# Reshaping a minibinder along the strands of a bactofilin

The surface our binder covers is a run of strands and loops toward the C-terminal end of a bactofilin family protein from Flavobacteriaceae. The binder, 64 residues long, meets it with one strand and neighbouring helices.

Here is the target: MEPTSALNNLITKNTKIKGDISSESDIRIDGEVEGSILTTAKIVIGKSGKVTGKIQCENADFEGTFNGELKVNQVLSLKSSAVIEGDVVVGKLAVEPGASFNASCTMGGAAVKSLKDDQKGRSEKSA

And here is the starting binder: MSEEERMIEEEFEKMYREFEENGSGTLNFDAEKWKSLSPEGQELYERSKERFLKLMEKVAEANN

Every structure and effect we discuss comes from computation, with no experiment behind it. Each variant is compared with the template, our best design up to that point, and every replacement is in the binder.

## S24K + L27V

The model says S24K + L27V greatly strengthens the interface. Loop residue 24 still rests against target T106. On the strand, valine keeps leucine's contacts with target F101 and C105 and its backbone hydrogen bond to A103. Elsewhere, binder E57 gains a salt bridge to target K92, and binder V59 reaches target M107.

Valine's preference for strands may help, but we cannot divide the credit. This variant becomes the template.

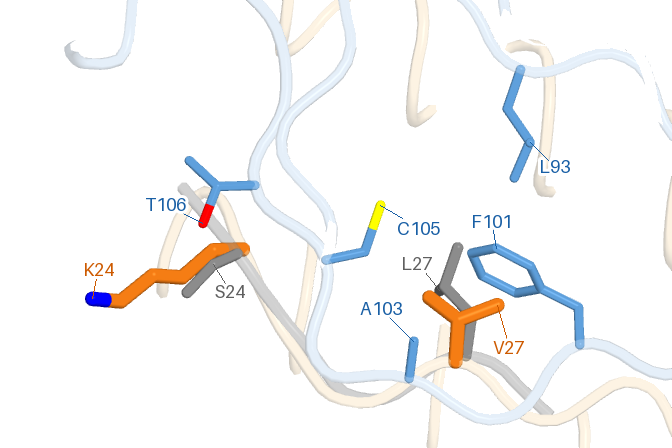
L27V and S24K near target F101, C105 and T106, with old side chains gray, new ones orange and target residues blue. Dashes in these pictures mark polar contacts in a single prediction; the text counts only contacts that most of the models share.

## T26I + F29Y

The T26I + F29Y variant shows far poorer predicted binding. On the strand, isoleucine settles against target S104, which threonine only grazed. Tyrosine keeps phenylalanine's contacts with target V95 and F101, backbone hydrogen bond included.

The contacts don't explain the loss. A hydroxyl may be costly among nonpolar neighbours, though either replacement could be responsible.

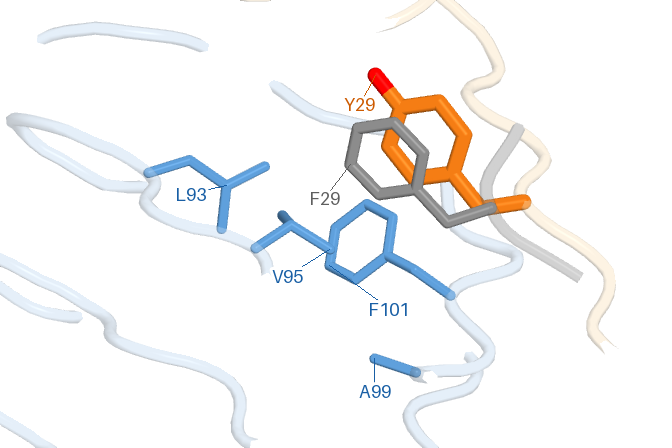
F29Y beside target L93, V95 and F101.

## F29H + D30R

The model suggests that F29H + D30R leaves affinity much lower than before. It cannot place this binder reliably, so we have no new contacts to read. Histidine puts a polar ring where F29 met target V95 and F101, which seems a poor match. Arginine also reverses the charge of a loop residue that only brushed target S100.

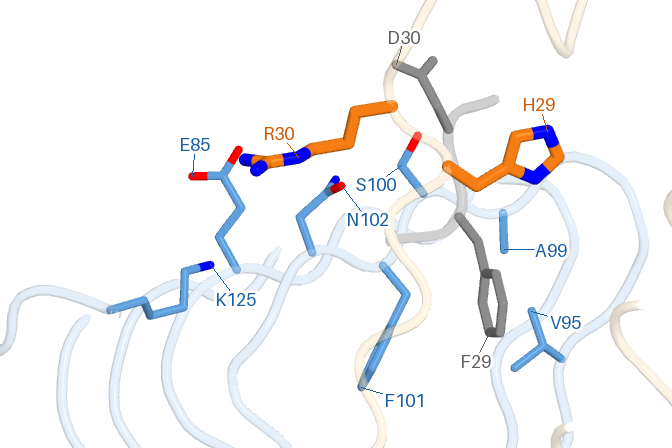
F29H and D30R laid onto the template's pose, near target V95, S100 and F101.

## F29L

Variant F29L, set against the target, gives a large predicted loss in affinity. The backbone hydrogen bond to target F101 survives, but the side-chain packing with V95 and F101 disappears. Here we have a single replacement, and it suggests that being hydrophobic is not enough: the site seems to need phenylalanine's reach and flat face.

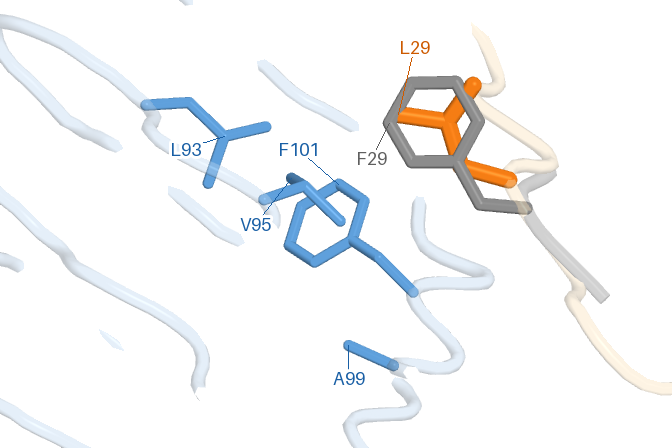
F29L near target V95 and F101.

## N28K

According to the model, N28K weakens the interface severely. In the template, this strand asparagine hydrogen-bonds to target N102; with lysine, no dependable complex emerges. A short amide can both donate and accept hydrogen bonds, and a long, charged donor is probably a poor substitute.

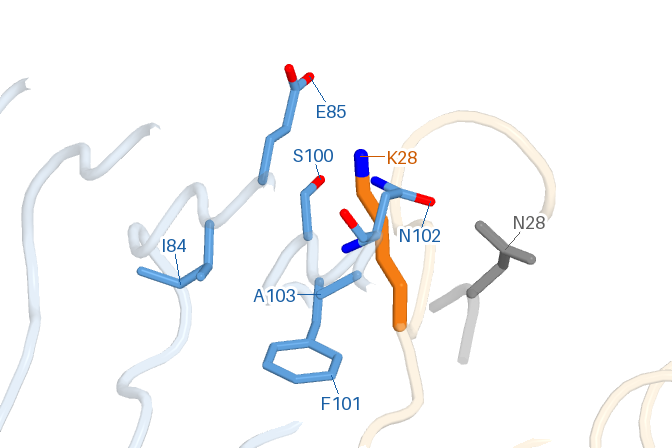
N28K laid onto the template's pose, near target S100, N102 and A103.

## A31E + E46P

For A31E + E46P, computed binding is much poorer, and the binder's position is uncertain. A31, in the second helix, lay against target G98 and made a backbone hydrogen bond to S100. E46, in the third helix, leaned on target P97. Glutamate may crowd the first site, or proline, which has no backbone NH, may disrupt the helix.

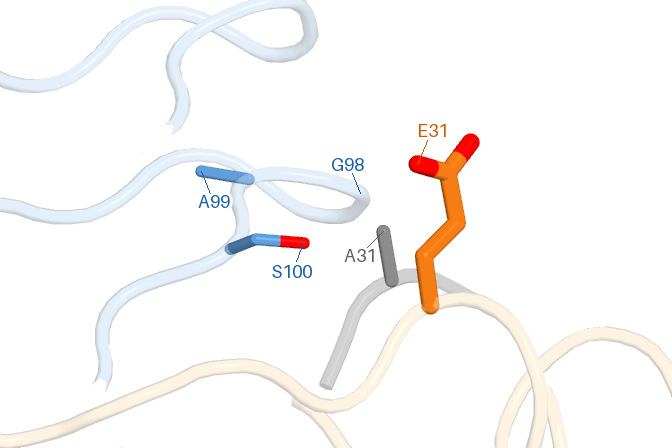
A31E laid onto the template's pose, beside target G98, A99 and S100.

## A60E + N63D

The model suggests affinity falls far below the template's with A60E + N63D. Both sit late in the third helix, where A60 touched target M107 and N63 hydrogen-bonded to its backbone. Now the binder shifts: E60 only skims target G109, and D63 has no lasting partner. Plausibly, charge suits methionine poorly, and aspartate lacks the amide's hydrogen-bond donor.

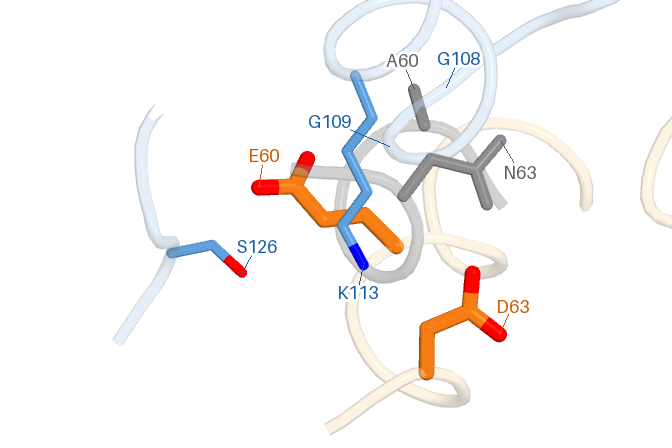
A60E and N63D near target G108 and G109, with the old binder laid onto the new pose.

## L53F

Variant L53F comes out with a large modelled loss in affinity. In the third helix, phenylalanine touches target L93 and V95 just as leucine did, while binder A31 loses contact with target G98. Perhaps the bulkier ring nudges the partners apart, but the contacts say little about so large a drop.

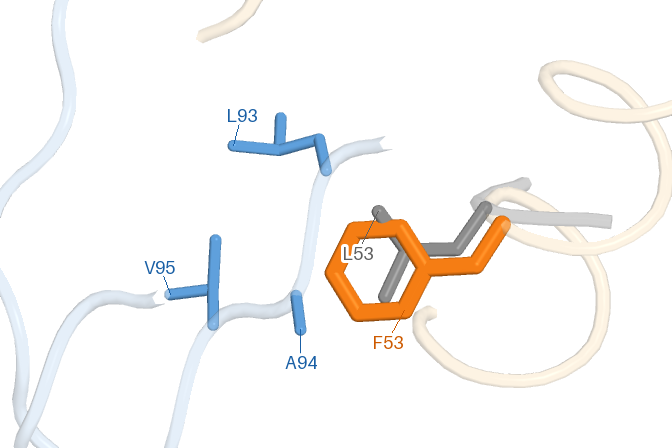
L53F beside target L93, A94 and V95.

## W34Y + E57D

The model says W34Y + E57D strengthens the interface. In the second helix, tyrosine covers target P97 and G98 as tryptophan did; aromatic faces generally suit proline rings. In the third, aspartate keeps the salt bridge to target K92 but gives up glutamate's packing against it. Binder A31 loses its G98 contact and its hydrogen bond to S100.

These changes offer no clear reason for the gain, and neither replacement is tested alone. We carry both into the template.

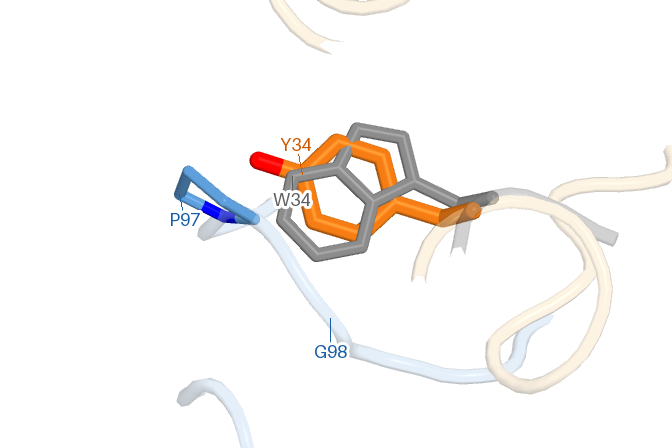
W34Y beside target P97 and G98.

## E46F + V59A

The E46F + V59A variant shows much weaker predicted binding, without a trustworthy placement. Both positions are in the third helix, where E46 met target P97 and V59 met target M107. Alanine may be too short to reach the methionine, or the new ring may fit badly beside the proline.

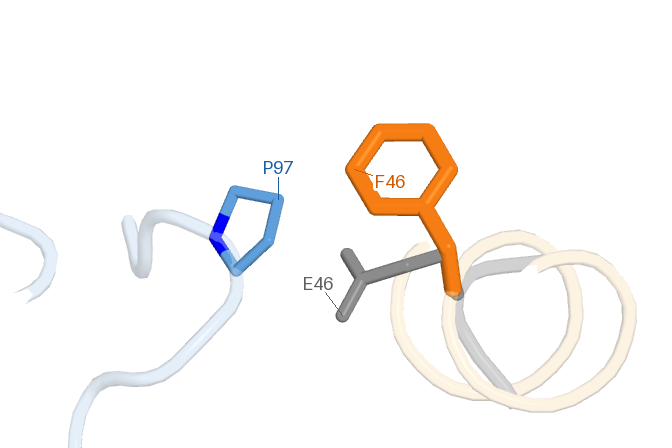
E46F laid onto the template's pose, beside target P97.

## A31N + M56L

The model suggests that A31N + M56L leaves affinity far lower. Where alanine rested on target S100, asparagine touches G98 and bonds to its backbone, and the backbone bond to S100 returns. But M56, in the third helix, spanned target L93, C105 and M107, and leucine reaches only M107.

Binder F19 also loses target M107, binder Y34 loses target G98, and binder K49 loses its hydrogen bond to the target V95 backbone. The new polar contacts apparently cannot offset these losses.

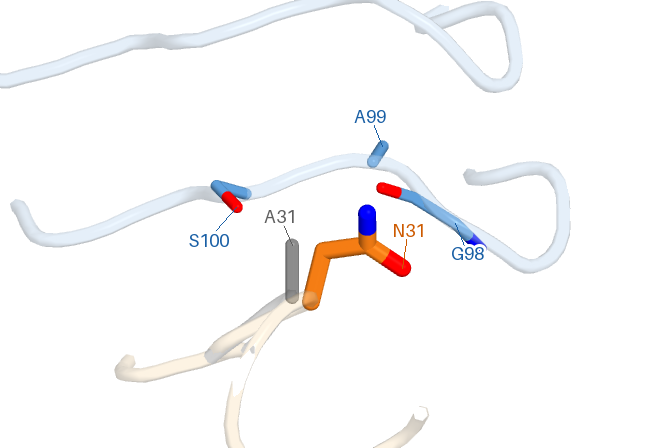
A31N near target G98 and S100, with the old binder laid onto the new pose.

## G25Q + A60S

Variant G25Q + A60S brings a steep predicted loss in affinity, and the model cannot settle on a binding mode. G25, on the strand, paired backbone to backbone with target C105, while A60 touched target M107. The strand may need glycine's flexibility or small size here, or serine may be too polar for the methionine.

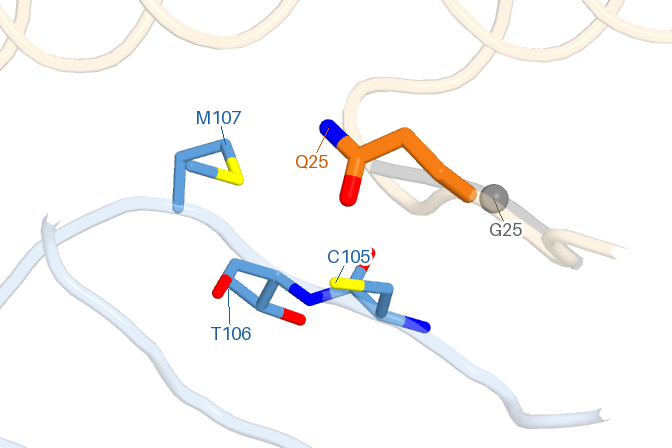
G25Q laid onto the template's pose, near target C105, T106 and M107.

## A31G

In the model, A31G strengthens the interface. Alanine's contact with target S100 gives way to a backbone hydrogen bond with the same residue. Removing the methyl group probably lets the backbone approach more comfortably. Asparagine also allowed that bond, so glycine's small size or flexibility may matter in its own right. A31G joins the template.

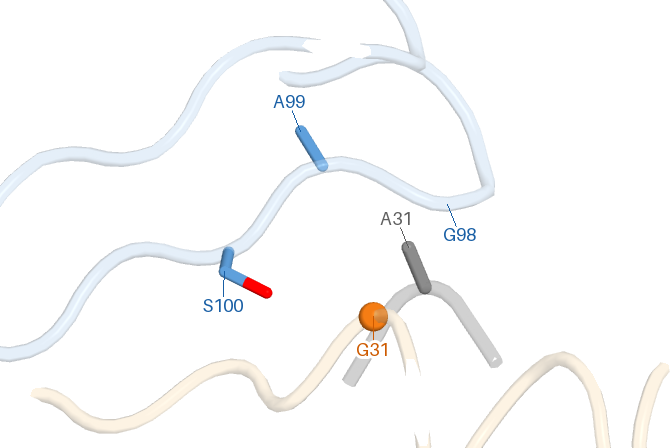
A31G beside target G98, A99 and S100.

## F29A + M56F

The F29A + M56F variant is predicted to bind far more poorly, and its docking is unreliable. Alanine removes the ring that met target V95 and F101, a likely cost given F29L. Phenylalanine at 56 may also be too rigid to follow methionine across target L93, C105 and M107.

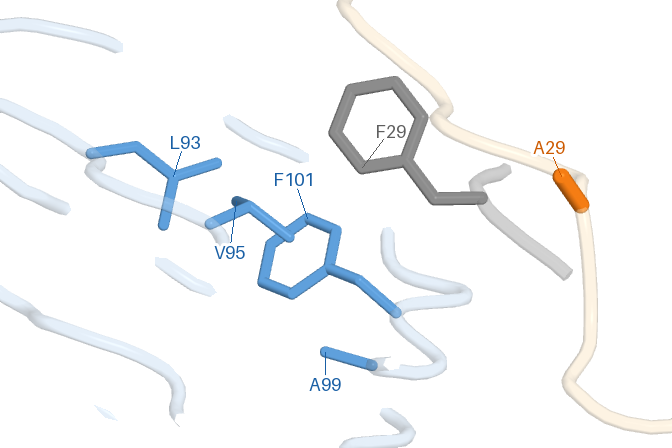
F29A laid onto the template's pose, near target V95 and F101.

## G31R

The model suggests that G31R leaves affinity much lower than before. Yet arginine keeps the backbone bond to target S100, adds hydrogen bonds to the backbones of S80, S81, A82 and G98, and lies against S81, G98 and S100. Meanwhile, binder K49 loses its bond to the target V95 backbone.

So more contacts need not mean a better design. Confining a long, charged side chain here may cost more than it returns.

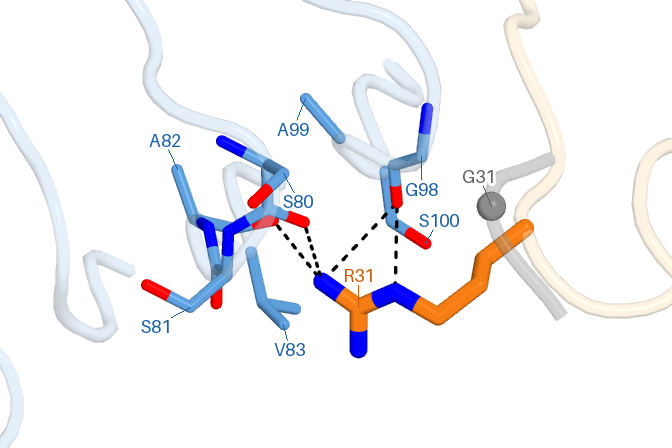
G31R among target S80, S81, A82, G98 and S100.

## E46F + L53R

Variant E46F + L53R gives a large computed loss in affinity. Phenylalanine fails to hold the contact E46 had with target P97, and arginine only grazes target L93, where leucine sat snugly. Binder M56 loses target C105, and the salt bridge from binder D57 to target K92 breaks. A positive charge facing this nonpolar patch may unseat the third helix, though F46 could contribute.

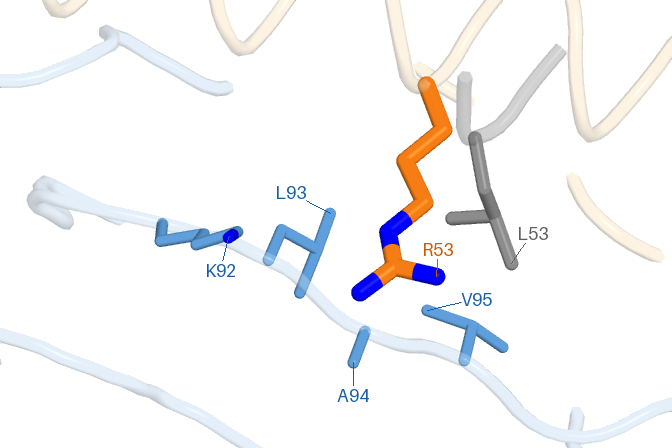
L53R near target K92, L93 and V95.

## F29L + L53P

The model says F29L + L53P greatly weakens the interface, and it finds no convincing arrangement of the pair. F29L, which removes the ring from target V95 and F101, was already costly alone. Proline probably adds to the trouble by kinking the third helix where L53 met target L93.

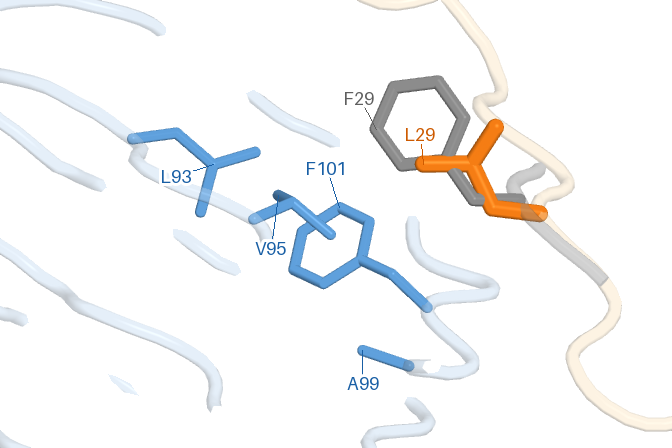
F29L laid onto the template's pose, near target V95 and F101.

## What this target wants from a binder

Our best design carries S24K + L27V + A31G + W34Y + E57D. Its predicted binding is far better than that of the starting binder, and its interface is modelled with confidence.

Here is its sequence: MSEEERMIEEEFEKMYREFEENGKGTVNFDGEKYKSLSPEGQELYERSKERFLKLMDKVAEANN

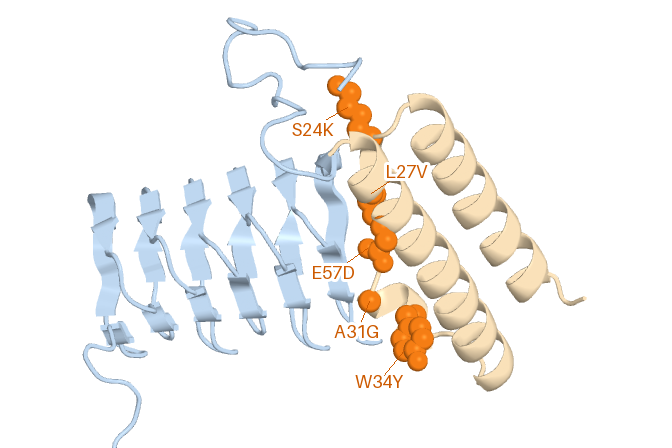
The whole final complex, with the target pale blue, the binder pale orange and side chains that differ from the start as orange spheres.

The predictions favor a binder strand whose backbone pairs, through G25, V27 and F29, with target C105, A103 and F101. The clearest side-chain preferences are phenylalanine at 29 against target V95 and F101, asparagine at 28 for target N102, and glycine at 31 beside target S100.

They also favor a nonpolar helix face, with leucine rather than phenylalanine at 53 against target L93. On evidence from paired replacements only, they support keeping flexible M56 across target L93, C105 and M107, and V59, A60 and N63 around M107. Binder K24, V27, Y34 over target P97, and D57 opposite target K92 likewise arrive in pairs, so their separate contributions stay uncertain.

What the predictions disfavor is a smaller or more polar residue at 29, a long side chain at 31, charge against the nonpolar patches, and proline within the third helix.